The target is an OmpA family protein from Gammaproteobacteria, possibly a single domain of it.

Target sequence: LKTEGQGQLSAIAGKLLSPPNIGKIIIAGHADQLGDPQSNMQVSKQRAQTIKTYLVGKGVPAELVDAVGEGSEKPLVKCDMQQPRAQLIQCLEPNRRVEIEVRALN

Starting nanobody, numbered sequentially rather than by an antibody scheme: EVQLVESGGGLVQPGGSLRLSCTASGMILNILTMGWYRQAPGNQRELAATISSGGILNYADSVKGRFTISRDKNTVYLQMNSLKPEDTAVYYCHLSQRESPWIRFRYWGQGTQVTVSS

This is the structural model for those sequences.
Amino acid sequence: LKTEGQGQLSAIAGKLLSPPNIGKIIIAGHADQLGDPQSNMQVSKQRAQTIKTYLVGKGVPAELVDAVGEGSEKPLVKCDMQQPRAQLIQCLEPNRRVEIEVRALN
Amino acid sequence: EVQLVESGGGLVQPGGSLRLSCTASGMILNILTMGWYRQAPGNQRELAATISSGGILNYADSVKGRFTISRDKNTVYLQMNSLKPEDTAVYYCHLSQRESPWIRFRYWGQGTQVTVSS
Repeated sequence: LKTEGQGQLSAIAGKLLSPPNIGKIIIAGHADQLGDPQSNMQVSKQRAQTIKTYLVGKGVPAELVDAVGEGSEKPLVKCDMQQPRAQLIQCLEPNRRVEIEVRALN
Repeated sequence: EVQLVESGGGLVQPGGSLRLSCTASGMILNILTMGWYRQAPGNQRELAATISSGGILNYADSVKGRFTISRDKNTVYLQMNSLKPEDTAVYYCHLSQRESPWIRFRYWGQGTQVTVSS
């Protein structure tokens, strides 16, 4: 993790520790459609696990956090796969993401 | 502190109406969508209605024409008319937020029961 990414994750950890009634946190990693589906699944899962490890190290209770990979199965944007590669990479960038789901305790 | 506070559920006769509300407490910036998902016993949680920050509405086919979603700042409302037994479910408030270019948060409420029976 680069210093800028660590700063963002540290702020996120603080945000997750503020609410008194968090019941579950699911970290879902996502990859873009470049590459093969099995590699995308592995990369997306590793991305989620890396973030989980960092957040737990900052004090988020590990038992509340699950990390999962979604591969490229749930794209946020759809891009023309025939465009030049540089433009395609830029178009697909929003699909390379992490979604953090927070469920209230009940 | 970010919490979703839901109200408006209950028991109603077929053909009746209910109005759900959900307020996001705390300072929440960069909201992408707010809305409602529902889960009937034995089923997966499904979208009922959402509204984006730009005002784009998305309804499940099964509720179009009967449900109306609206939003006022951090509060979202679901007006449910002409209720049917198949609308019986736990309704969960949902909020999606952009935290950074590559991180999004999704929040769920604890759910409110809607029961439609004669």

All structures and changes in binding described here are computational predictions, and none has been checked by measurement.

## Design 1: I103M and Y107R

With I103M and Y107R in the binder's CDR3 loop, predicted affinity decreases. In the starting design, I103 rests against target I12 and I100, while Y107 hydrogen-bonds to target K15 and lies against target V102. The variant has no reliable pose, so its contacts are unknown. Methionine may fit the hydrophobic patch less well, or arginine may be repelled by target K15, but the two effects cannot be separated.

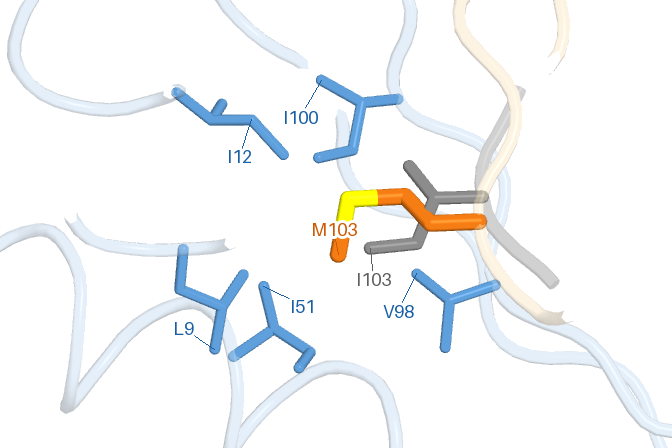
I103M near target I12 and I100, with the old side chain in gray, the new one in orange and target residues in blue. These views use one predicted model apiece and draw its polar contacts as dashes; a bond that most other predictions lack is treated as absent in the text.

## Design 2: R106S

The CDR3 replacement R106S decreases predicted affinity. Binder R106 forms backbone hydrogen bonds with target I100 and V102, pairing with a target strand, and packs against target E101. With serine the complex cannot be placed with confidence. Serine can make the same backbone bonds, so the cost may come from removing a long, positive side chain beside an acidic residue.

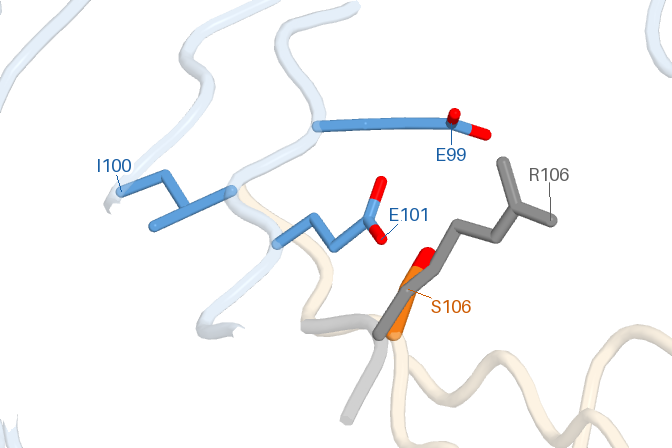
R106S beside target E99, I100 and E101.

## Design 3: I28V, Q97I and R106S

Combining I28V in CDR1 with Q97I and R106S in CDR3 leaves predicted affinity about unchanged. Binder position 28 has no stable target contact either way. Q97I removes a hydrogen bond to target K15, while S106 keeps the backbone pairing and the contact with target E101. Binder Y107 and W108 also lose hydrogen bonds, to target K15 and V102 respectively.

Serine at 106 is therefore tolerated in this company, though the contacts do not explain why. The starting design remains the best design so far.

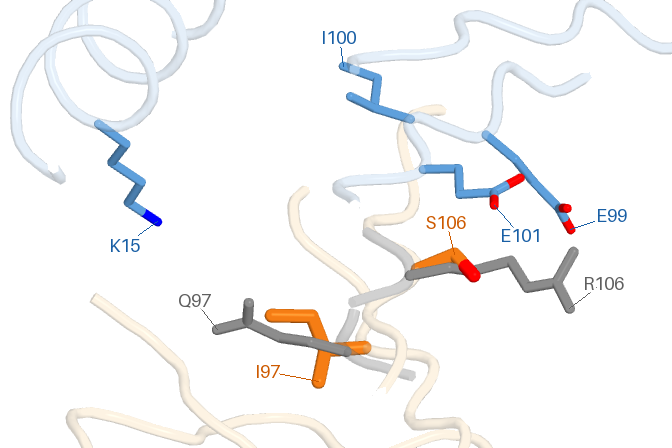
R106S and Q97I with target K15, E99, I100 and E101.

## Design 4: R106Y

Predicted affinity decreases sharply with R106Y. No dependable pose emerges, so it is unclear whether the backbone pairing with target I100 and V102 survives. Tyrosine is large but uncharged, suggesting that bulk cannot substitute for arginine beside target E101.

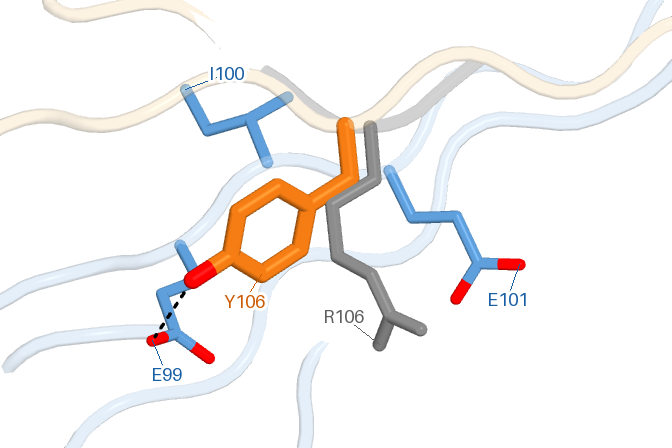
R106Y next to target E99, I100 and E101.

## Design 5: P101H and W102S

The CDR3 replacements P101H and W102S increase predicted affinity. Neither proline nor histidine at binder position 101 makes a steady contact here. S102 gives up tryptophan's hydrogen bond to target Q8 but keeps the backbone bond to target V98. Binder R104 also stops packing against target E99, and Y107 loses its bond to target K15.

These losses do not explain the gain. A smaller residue at 102 might let the loop settle more easily, but neither replacement is tested alone. Both carry forward in what is now the best design so far.

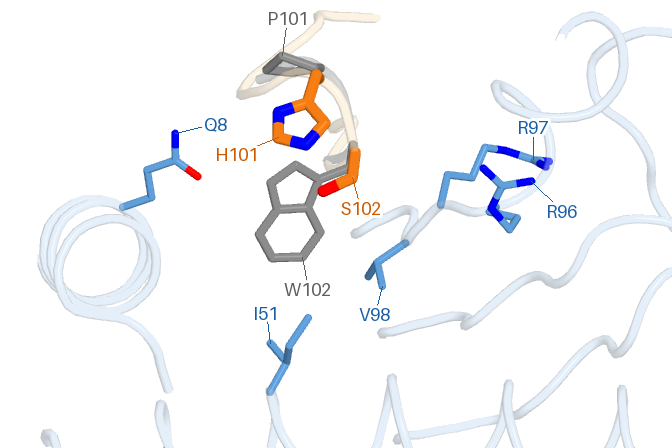
W102S and P101H near target Q8, R96, R97 and V98.

## Design 6: F105M

With F105M in CDR3, predicted affinity increases. Binder F105 touches target I12, I100 and V102, a hydrophobic surface shared by a helix and a strand. Methionine keeps I12 and I100 and leaves V102. Its flexible chain may fit between helix and strand better than a rigid ring, even while touching less. F105M joins the best design so far.

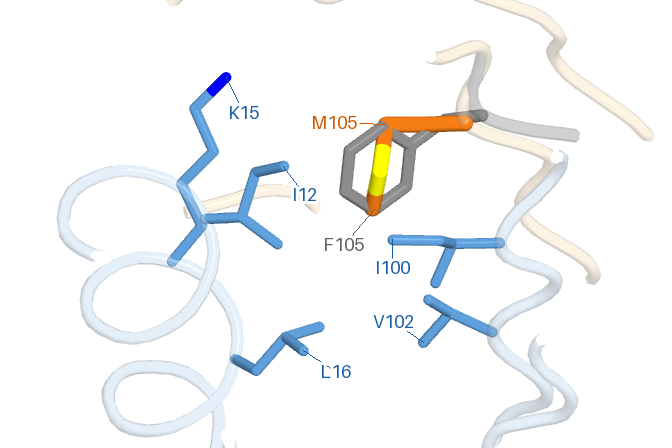
F105M among target I12, K15, L16, I100 and V102.

## Design 7: I103T, R104Y and Y107A

Together, I103T, R104Y and Y107A in CDR3 cause a large decrease in predicted affinity. Beforehand, binder I103 packs against target I12 and I100, and Y107 against target V102. Binder R104 leans on target L76 and pairs its backbone with target V98 and I100. The variant's pose is uncertain. Threonine and alanine both offer less hydrophobic surface, which may matter, but no single replacement can be blamed.

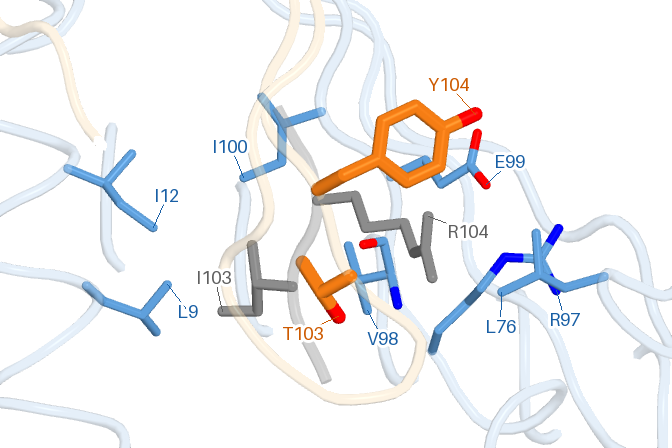
R104Y and I103T laid onto the earlier design's pose, near target I12, L76, V98 and I100.

## Design 8: R106S

Made in the best design so far, R106S decreases predicted affinity greatly. In this background binder R106 forms salt bridges with target E99 and E101, alongside its backbone bonds. Serine cannot form salt bridges, and no trustworthy pose is found. The penalty exceeds that in Design 2, plausibly because arginine now has charge pairs to lose.

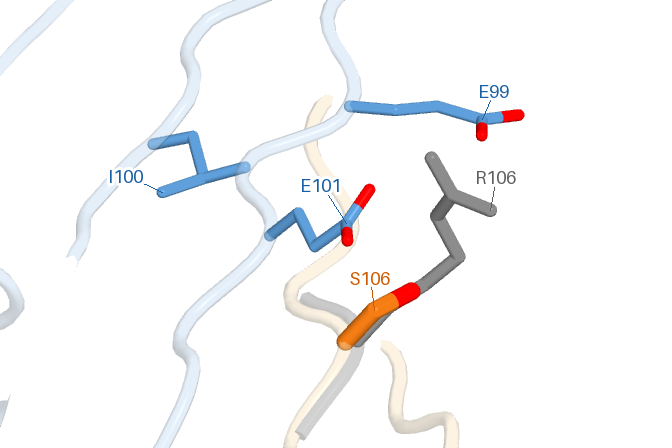
R106S laid onto the earlier design's pose, beside target E99, I100 and E101.

## Design 9: M105F and R106Y

Predicted affinity decreases steeply when M105F is paired with R106Y, and the binding arrangement is unresolved. The first replacement restores the ring where binder M105 meets target I12 and I100. The second removes the charge that pairs with target E99 and E101. Designs 4 and 6 suggest that both contribute.

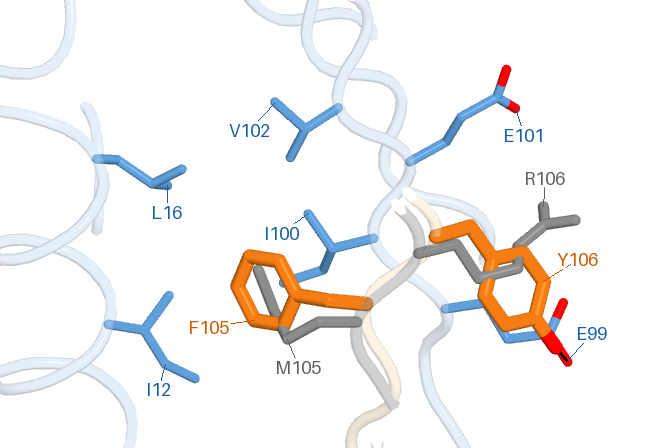
R106Y and M105F near target I12, E99, I100 and E101.

## Design 10: H101Y, S102T and R106S

H101Y, S102T and R106S bring a large decrease in predicted affinity. In the best design so far, binder H101 now touches and hydrogen-bonds to target E93, S102 bonds to the backbone of target V98, and R106 makes its salt bridges. The variant cannot be positioned reliably. Since R106S alone is very costly in this background, the result says little about the other replacements.

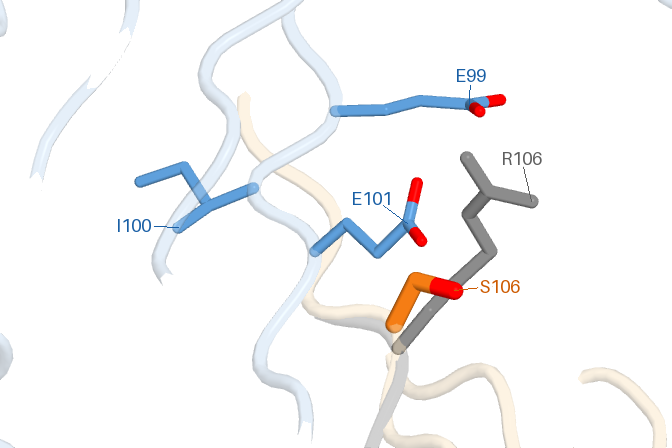
R106S alongside target E99, I100 and E101.

## Design 11: R104N and Y107F

With R104N and Y107F, predicted affinity decreases substantially. Binder N104 keeps the backbone bonds to target V98 and I100 but no longer reaches target L76. F107 touches target V102 as tyrosine does. Nearby, framework residue W108 loses its backbone bonds to target V102 and A104 and its packing on target R103.

Asparagine removes a positive charge close to target R97, which might seem helpful. Any such benefit appears outweighed by the lost packing and the loosened end of the strand, though either replacement could be responsible.

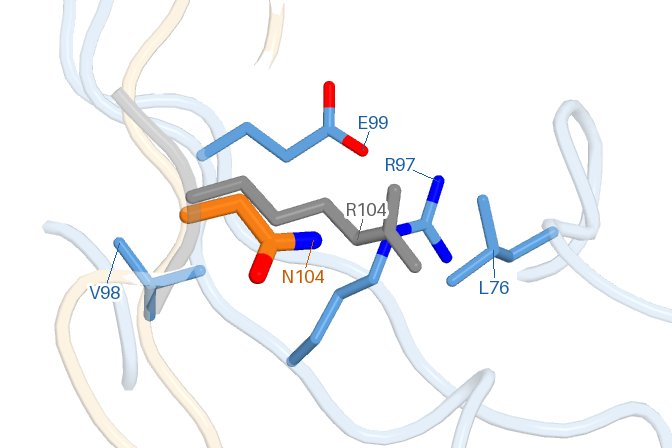
R104N with target L76, R97, V98 and E99.

## Design 12: E99Q and R106H

The CDR3 replacements E99Q and R106H decrease predicted affinity. Binder Q99 still touches target I12 but loses glutamate's salt bridge with target K15. H106 retains the backbone pairing, contacts target E99 and E101, and hydrogen-bonds to the former, yet the salt bridges are gone. Binder W108 also loses its backbone bond to target A104. Mostly neutral polar groups seem to be weaker partners here than charged ones, although each replacement's share is unknown.

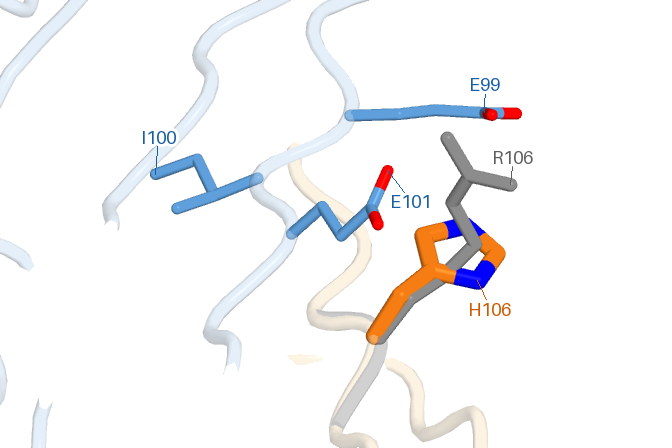
R106H against target E99, I100 and E101.

## Design 13: R104P

R104P produces a large decrease in predicted affinity, and no convincing pose remains. Binder R104 pairs its backbone with target V98 and I100. Proline has no amide hydrogen to donate and restricts the backbone's shape, so it probably disrupts this pairing. It is also unlikely to reach target L76.

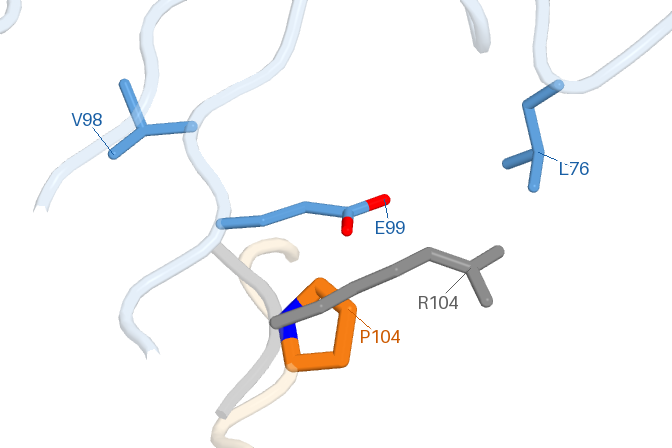
R104P laid onto the earlier design's pose, near target L76, V98 and E99.

## Design 14: S96D

Predicted affinity holds roughly steady with S96D in CDR3. Neither serine nor aspartate at this binder position has a lasting target contact, so the added charge apparently finds no partner. The replacement is not kept.

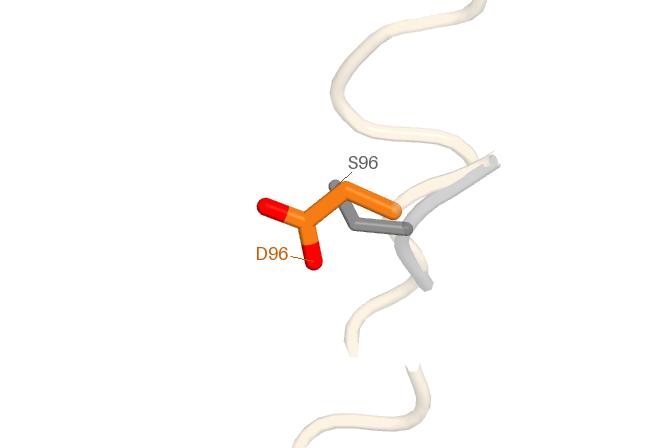
S96D, with no target residue close enough to be drawn.

## Design 15: N58K, H101P and Y107W

With N58K in CDR2 and H101P and Y107W in CDR3, predicted affinity increases. Binder position 58 makes no steady contact before or after. The restored P101 gives up histidine's bond to target E93 and only grazes target T3 and E4. Binder W107 keeps tyrosine's contact with target V102 and extends to target K15 and L16.

The larger ring, spanning strand and helix, is the most plausible source of the gain, although it is not tested alone. All three replacements enter the best design so far.

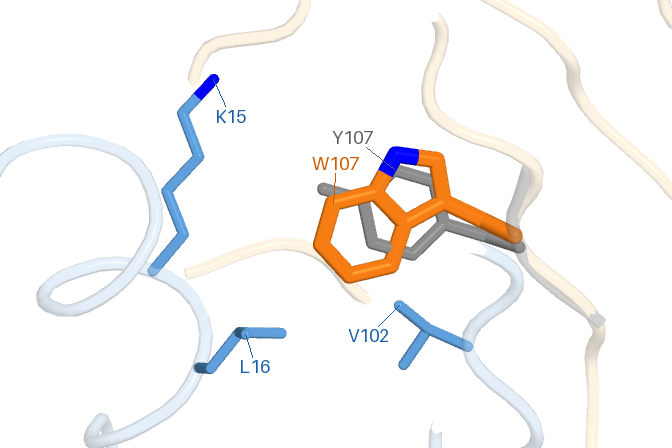
Y107W beside target K15, L16 and V102.

## Design 16: S102T

S102T makes little difference to predicted affinity. In the best design so far, binder S102 hydrogen-bonds to target E4 as well as to the backbone of target V98. Threonine keeps only the V98 bond, suggesting that the E4 bonds from this position add little. Serine stays.

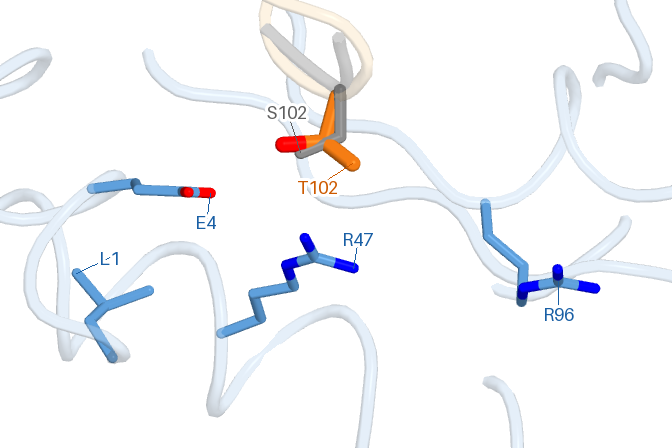
S102T near target L1, E4, R47 and R96.

## Design 17: S100T, S102P and R104E

Predicted affinity decreases markedly with S100T, S102P and R104E in CDR3. Binder T100 shifts from target E4 to target Q8. P102 also loses its E4 bonds and touches target R97, while binder I103 gains contact with target L9. Backbone pairing with target V98 and I100 persists.

Binder E104 no longer packs on target L76, and it exchanges one like-charged neighbor, target R97, for another, target E99. Reversing the charge may simply move the repulsion, though the other replacements could also contribute.

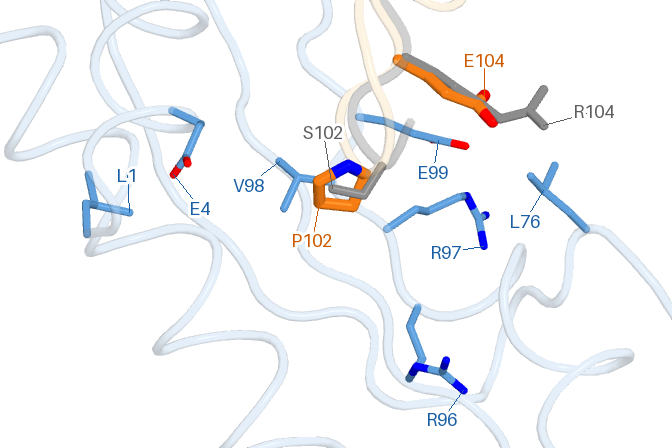
R104E and S102P with target E4, L76, R97, V98 and E99.

## Design 18: E99I and S102I

E99I and S102I together decrease predicted affinity. Binder I99 keeps contact with target I12 and gains packing and a backbone hydrogen bond at target Q8, but loses the salt bridge with target K15. I102 retains only the backbone bond to target V98. Elsewhere, binder Q110 reaches target A104 and binder I103 leaves target I12. As in Design 12, the new contacts may not repay a lost charge pair, but position 99 is not varied alone.

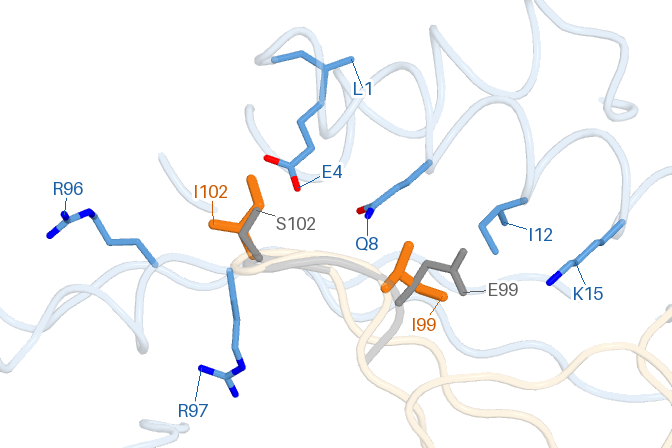
S102I and E99I near target E4, Q8, I12 and K15.

## Design 19: S100K, P101Y and S102Y

With S100K, P101Y and S102Y, predicted affinity decreases by a wide margin. Binder K100 loses serine's bond to target E4 and merely brushes target Q8. Y101 rests on target L1 and G5, and Y102 keeps the backbone bond to target V98 but loses the bonds to E4. Binder I103 gains contact with target L9. So many large side chains may crowd this turn of the loop, though the contacts do not single out a cause.

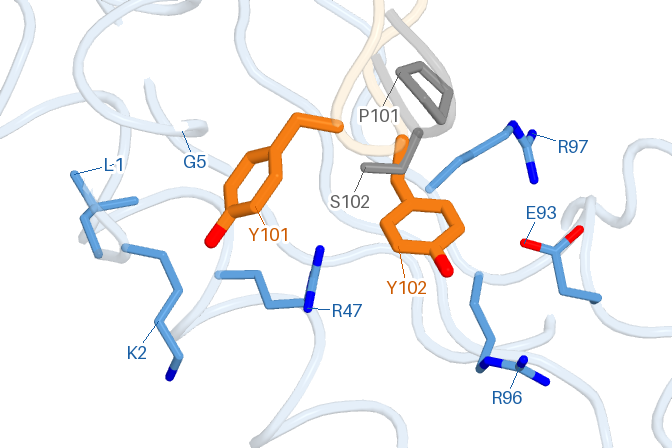
S102Y and P101Y near target L1, G5, R96 and R97.

## The resulting design

Design 15 is the overall best. It differs from the start by N58K, W102S, F105M and Y107W. Its predicted affinity is far higher, and its interface is modelled with confidence.

Final sequence: EVQLVESGGGLVQPGGSLRLSCTASGMILNILTMGWYRQAPGNQRELAATISSGGILKYADSVKGRFTISRDKNTVYLQMNSLKPEDTAVYYCHLSQRESPSIRMRWWGQGTQVTVSS

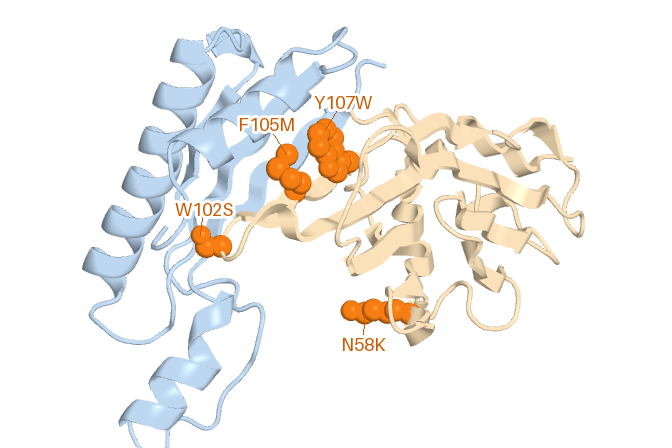
The whole final complex, with the target in pale blue, the binder in pale orange and side chains that differ from the start as orange spheres.

## What this target wants

The predictions favor a binder that pairs its backbone with the target strand from V98 to V102, using binder positions 102, 104, 106 and 108. They also favor hydrophobic side chains between that strand and the neighboring helix: isoleucine at 103 and flexible methionine at 105 against target I12 and I100, and probably tryptophan at 107 across target K15, L16 and V102. Binder W108 extends the interface over target E101 and R103.

Charged residues complete the pattern. Arginine at binder 106 suits target E99 and E101, and glutamate at binder 99 suits target K15. Arginine at binder 104 reaches target L76, and every design replacing it fares much worse despite its nearness to target R97. At binder 102, serine and threonine do about equally well.

The predictions argue against proline at 104, against removing the charge at 106 (tolerated in only one combination), and, less firmly, against neutralizing binder 99 or filling positions 100 to 102 with bulky residues all at once.